# Exploring a nanobody interface with a DUF3037 protein

The target is a DUF3037 domain-containing protein from Actinomycetota.

Target sequence: MRDVYEYAVIRVVPRVERGELINAGVVLYCQPRDYLCARVELDETRLHALDAHADVDGVRHALGAYELSCTTDAGPLGGEPLGSRFRWLTAPRSTIVQTGPVHAGLTADPGAELERLVARLVRSL

Starting nanobody, numbered sequentially along the chain: EVQLVESGGGVVQPGGSLRLSCAASGFAISDYGLYWYRQAAGIERELIAYISTKGKTWYVDSVKGRFTISRDNSENTMYLQMNSLRAEDTGLYYCARLREDDEEDDVRLEEKLHWGQGTLVTVSS

Predicted starting complex, target first:
Amino acid sequence: MRDVYEYAVIRVVPRVERGELINAGVVLYCQPRDYLCARVELDETRLHALDAHADVDGVRHALGAYELSCTTDAGPLGGEPLGSRFRWLTAPRSTIVQTGPVHAGLTADPGAELERLVARLVRSL
Amino acid sequence: EVQLVESGGGVVQPGGSLRLSCAASGFAISDYGLYWYRQAAGIERELIAYISTKGKTWYVDSVKGRFTISRDNSENTMYLQMNSLRAEDTGLYYCARLREDDEEDDVRLEEKLHWGQGTLVTVSS
């Protein structure tokens, strides 16, 4: 049985004014299954190719906040419904770590789908 | 020939209602999951409602409780009842159906759909 899910790519834009970016994760929300999860993977070589002076530790910390915000007990979003968390995580922003647009799909297994999207959209060939 | 034709769009005041129709030809809607998307100026299409072959529904959080998707298999027609309309609901509304083929490298639902032509909804403030 397949259910609708929504996802966005998590991107790193080291110089926001230049608009150059790398994909560094996926956040996925499957409302029918009460599932919200993010998976982040930072390629530091690609990051430094865009900005040799990038604050890698700051970027890792910001990326990690996406994963933490998906849990019930995470930070200031603790106690918020998963849909509200997803909307906050995917709201348009001009920050170094931000998401792309929200897209939809169908899946029988949102955990497996998250891994598939990371493999296809984040990892190098 | 697969065709989907939307109708029922128009101009309405905030708080008003519209009923959109999606008339299908060239296939039986009973065999397919069906989708409503909308597109505001300057942004990508957004999935807003889904109905499965078994009648299971899904709504994006921003329209949940205000919009109702339904189908009438005997009329080969899908509907979207839109209540409590807001200015941000303004846009082109598309109905869609899954294609017969399902390519392994497709990651976006939008790439898997047959689309209608769209019907314009304007909520004037």

All structures and binding effects here are computed, not measured.

## 1. W58->L

In the presence of W58->L, predicted binding appears greatly diminished. The binder's W58, in CDR2, rests against target V4, E6 and P32, while the mutant has no reliable docking position. Leucine probably covers too little of this patch. The starting design remains the baseline.

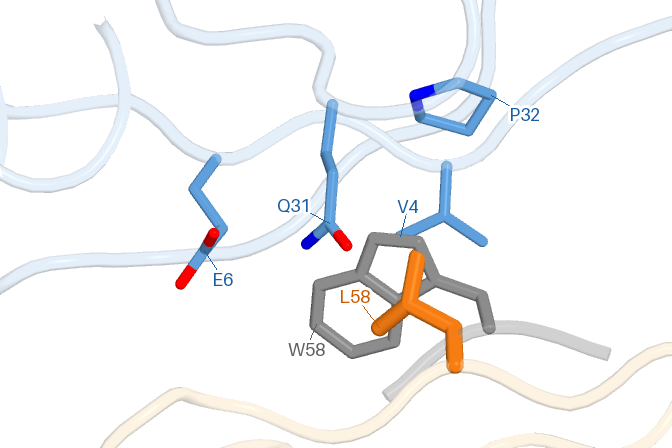
W58->L near target V4, E6, Q31 and P32, with the old side chain gray, the new one orange and target residues blue. Only one of the repeated predictions is pictured each time, with dashes for its possible hydrogen bonds; the text counts only contacts that most of the models share.

## 2. W58->Y/E104->S/R108->L

If we introduce W58->Y/E104->S/R108->L, we can expect much looser binding, so the baseline stays. Besides the tryptophan, this changes two CDR3 residues: E104, which grazes target R116, and R108, which lies against target H103 and hydrogen-bonds to it. No convincing complex emerges, and we cannot single out a culprit.

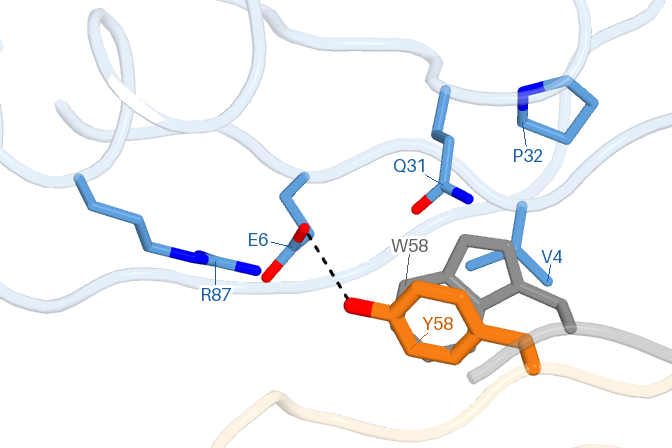
W58->Y with target V4, E6, Q31, P32 and R87.

## 3. R108->L

The R108->L variant is predicted to leave this binder far less able to bind the target, and is dropped. Its placement is uncertain, but leucine cannot reproduce arginine's hydrogen bond to target H103. That bond may matter while the rest of CDR3 has its starting sequence.

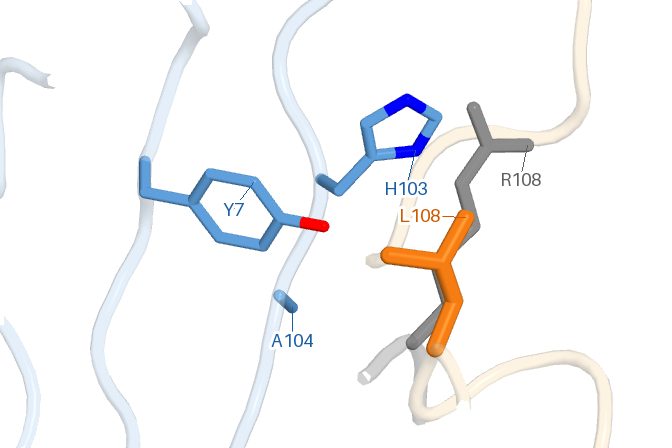
R108->L laid onto the baseline pose, beside target Y7, H103 and A104.

## 4. Y50->W/W58->Y/R108->Y

With Y50->W/W58->Y/R108->Y present, modelled binding falls sharply, and the baseline holds. Y50 and W58 of CDR2 both touch target V4, so two rings on one patch change size just as the partner of target H103 is replaced. Any of these could explain why the mutant finds no clear fit.

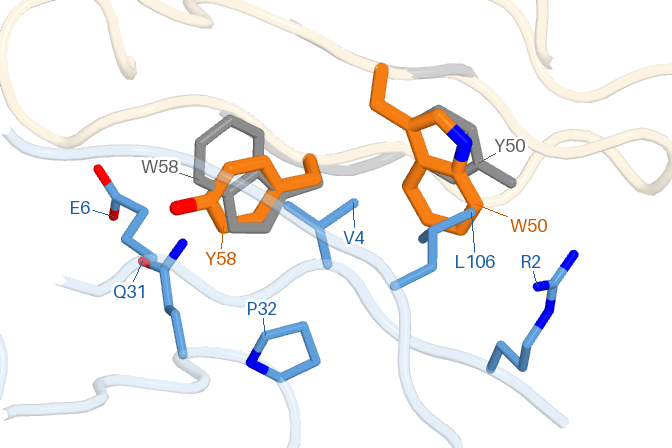
Y50->W and W58->Y among target R2, V4, E6, Q31, P32 and L106.

## 5. E110->D

Introduce E110->D, and the prediction is tighter binding, making this the new baseline. In CDR3, E110 only brushes target H103 and A104. The shorter aspartate keeps the charge but makes no lasting contact, and framework residue D61 loses its salt bridge to target R87. The contacts do not explain the gain.

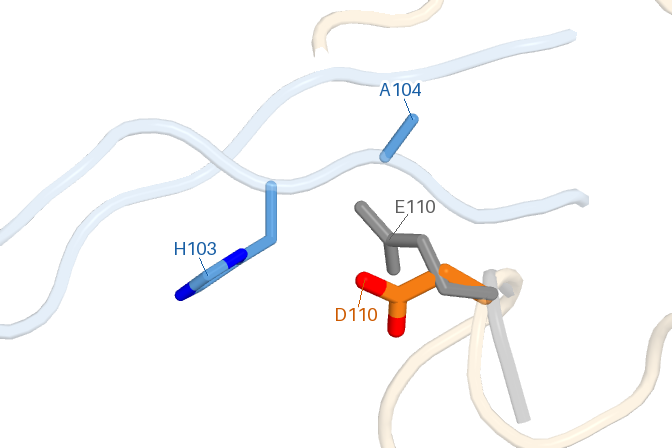
E110->D next to target H103 and A104.

## 6. W58->Y/L98->E/R108->D

The W58->Y/L98->E/R108->D variant is expected to be much less able to bind, and is set aside. It alters the CDR2 tryptophan, puts a charge where CDR3's L98 skims target R2, and reverses the charge lying against target H103. With no trustworthy arrangement to inspect, we cannot separate these effects.

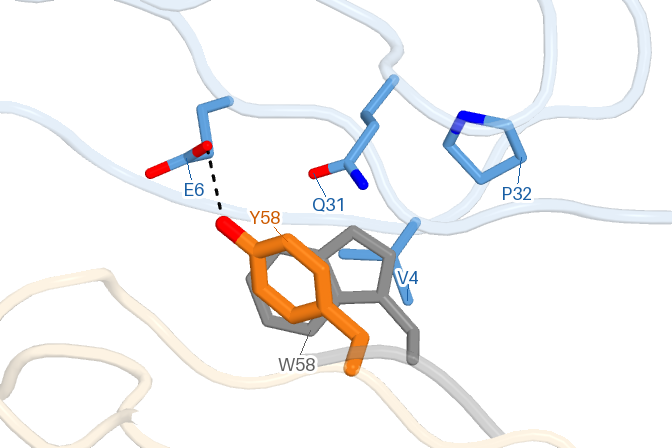
W58->Y beside target V4, E6, Q31 and P32.

## 7. D105->W

In the presence of D105->W, computed binding is far weaker, so the aspartate stays. This CDR3 residue makes a backbone hydrogen bond to target R120, whereas the mutant cannot be placed reliably. A bulky ring may disturb the loop, and losing a negative charge near arginine could also hurt.

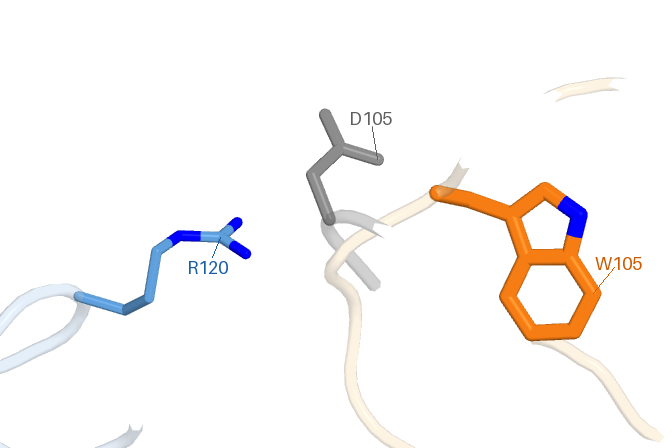
D105->W laid onto the baseline pose, near target R120.

## 8. D106->S/R108->L

If we introduce D106->S/R108->L, we see tighter predicted binding, and both replacements join the baseline. In CDR3, D106 hardly reaches target R116 and R120, but S106 nestles against target T107 and hydrogen-bonds to both T107 and E113. A small, neutral hydroxyl plausibly suits a spot where that glutamate would repel aspartate.

The binder shifts, and its residue 108 trades target H103 for Y7 and L117, good company for leucine. Binder D61 gains a hydrogen bond to target Y29, while binder E104 and D105 gain backbone hydrogen bonds to target R2 and A108, respectively. In exchange, D105 lets go of target R120, and binder V107 leaves target R120 and L121.

Since R108->L fares badly in the starting design, its effect seems to depend on the surrounding loop, which now carries S106 and D110.

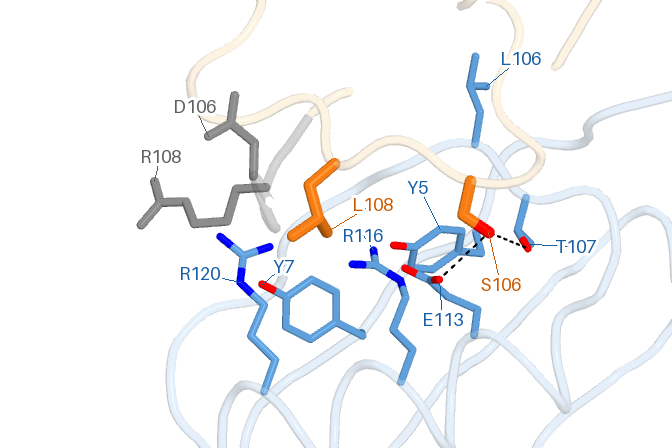
D106->S and R108->L among target Y5, Y7, L106, T107, E113, R116 and R120.

## 9. W58->I/S106->K/L108->I

The W58->I/S106->K/L108->I variant is predicted to bind far less well, leaving the baseline unchanged. It removes the broad ring against target V4, E6 and P32, swaps the serine at target T107 for a long lysine, and changes the branching beside target Y7 and L117. No definite binding mode emerges, and each could contribute.

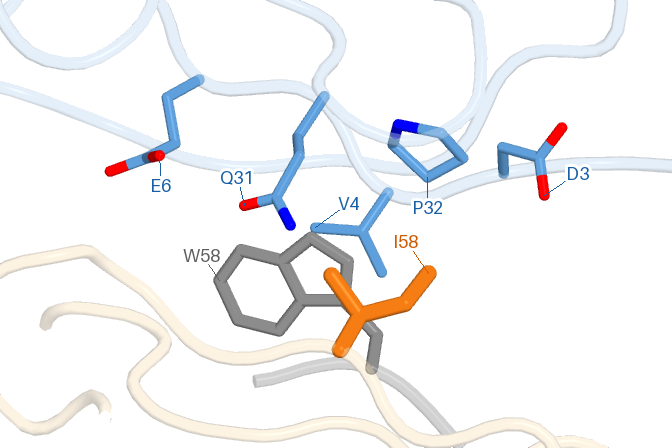
W58->I with target D3, V4, E6, Q31 and P32.

## 10. Y59->H/E104->G/L108->R

With Y59->H/E104->G/L108->R in place, modelled binding appears enhanced, and all three are carried forward. Binder positions 59, in CDR2, and 104 keep their backbone hydrogen bonds to target Q31 and R2, respectively. The restored R108 lies against target Y7 and L117 just as leucine does, despite the nearby positive charge of target R120.

Elsewhere, binder D102 gains a salt bridge and a backbone hydrogen bond to target R2, and binder D110 gains a hydrogen bond to target Y7. Glycine's flexibility might help the loop settle, but no mutant isolates its role.

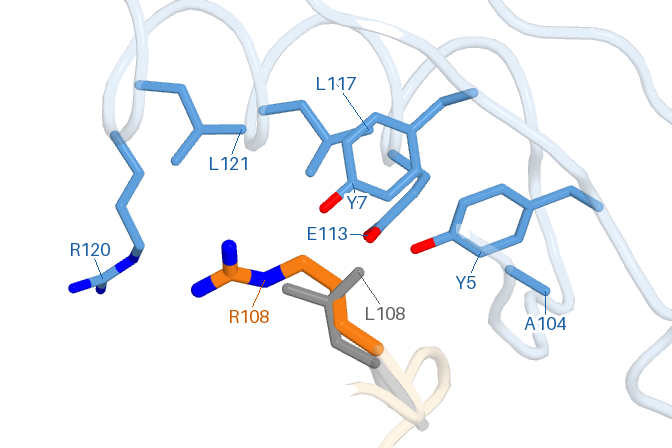
L108->R surrounded by target Y5, Y7, A104, E113, L117, R120 and L121.

## 11. S106->Y

If we introduce S106->Y, we can expect far looser binding, so serine stays. The binder's S106 now hydrogen-bonds to target T107, E113 and R116, while the mutant lacks a dependable fit. Tyrosine also has a hydroxyl, but carries it on a large ring that probably overshoots these partners.

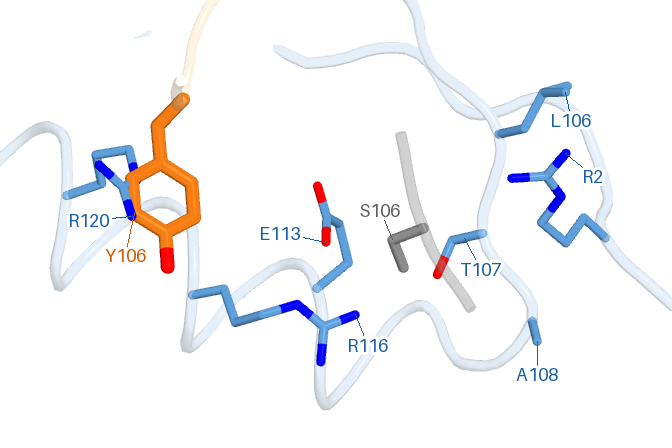
S106->Y laid onto the baseline pose, with target residues including T107, E113 and R116.

## 12. W58->Y

The W58->Y variant is predicted to leave the binder less able to bind, and is not kept. Tyrosine still touches target V4 and P32, adds Q31, and hydrogen-bonds to E6 instead of resting against it. Tryptophan's broader surface seems worth more than this new bond, which must compete with water.

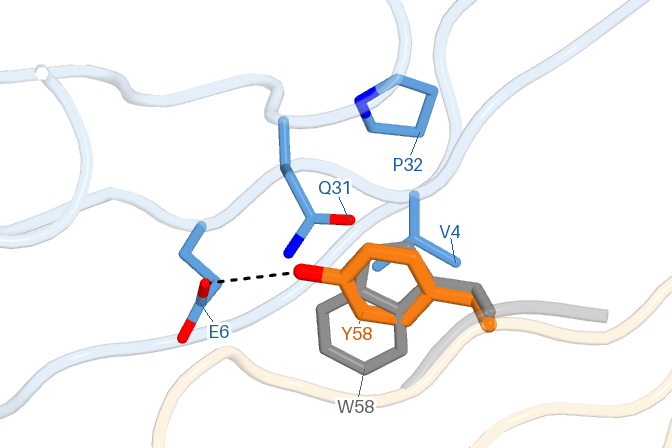
W58->Y against target V4, E6, Q31 and P32.

## 13. D102->S/D105->M

In the presence of D102->S/D105->M, computed binding drops steeply, so both CDR3 aspartates remain. Serine cannot maintain D102's salt bridge to target R2. D105 pairs with target A108 backbone to backbone, which methionine could do in principle. With the mutant's position unresolved, lost charge and altered loop shape are both possible causes.

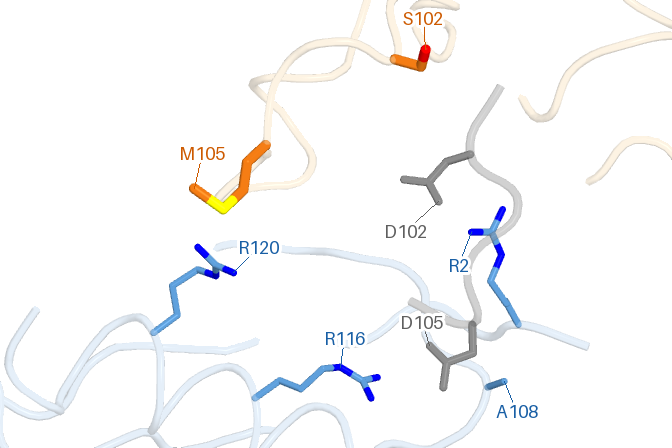
D102->S and D105->M laid onto the baseline pose, near target R2, A108, R116 and R120.

## 14. K56->R/S106->D/D110->E

Introduce K56->R/S106->D/D110->E, and the prediction is much looser binding, so the baseline stands. In CDR2, K56 leans on target M1 and forms a salt bridge with target D3, while arginine merely grazes target Q31. Binder position 106 loses its hydrogen bonds, and position 110 loses its own to target Y7 and H103.

The binder also moves, breaking CDR3's backbone bonds to target R2 and A108. Repulsion between the new D106 and target E113 may contribute, though the other replacements could matter too.

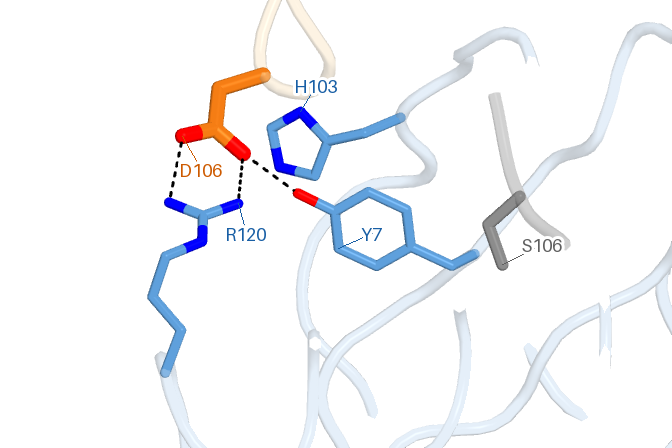
S106->D with the old binder laid onto the new pose, near target Y7, H103 and R120.

## 15. S106->W/D110->S

The S106->W/D110->S variant is expected to be far less able to bind, and is discarded. It yields no credible docked structure. Tryptophan probably crowds the serine's niche by target T107, while the shorter S110 may not reach target Y7 and H103.

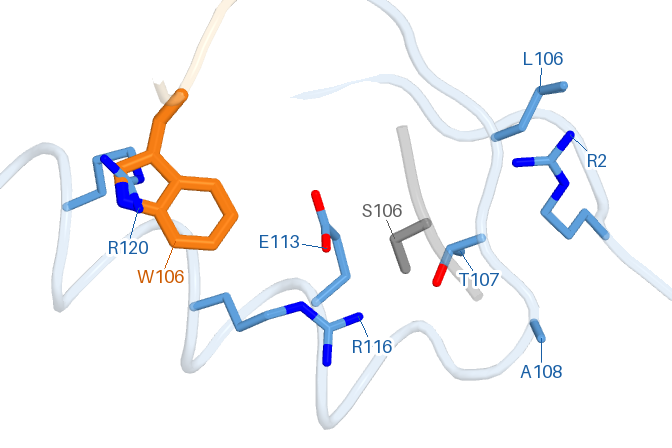
S106->W laid onto the baseline pose, with target residues including T107, E113 and R116.

## What this target wants

The best design is mutant 10, which carries Y59->H/E104->G/D106->S/E110->D relative to the start. It is predicted to bind far better than the starting nanobody, with a confidently modelled interface.

Final sequence: EVQLVESGGGVVQPGGSLRLSCAASGFAISDYGLYWYRQAAGIERELIAYISTKGKTWHVDSVKGRFTISRDNSENTMYLQMNSLRAEDTGLYYCARLREDDEGDSVRLDEKLHWGQGTLVTVSS

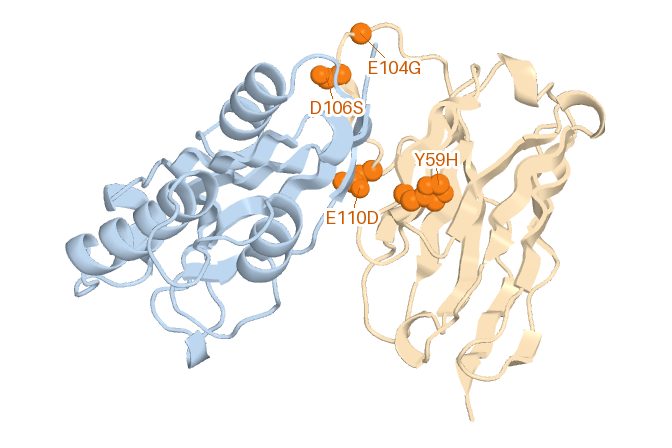
The final complex, with the target pale blue, the binder pale orange and side chains that differ from the start as orange spheres.

The predictions favor an aromatic CDR2 surface, with W58 against target V4, E6 and P32, and Y50 against target V4 and L106. Nearby, binder K56 supplies a positive charge for target D3.

They also favor a CDR3 that runs along a target strand, with binder D105, V107 and L109 pairing backbone to backbone with target A108, L106 and A104. Around this stretch, the preferred side chains are a small hydroxyl at 106 for target T107, E113 and R116, an acid at 102 for target R2, and a short acid at 110 for target Y7 and H103. At binder position 108, arginine or leucine can cover target Y7 and L117, given a suitable surrounding loop.

The predictions argue against shrinking the binder's W58, putting bulky residues at 105 or 106, or stripping out D102 and D105 together.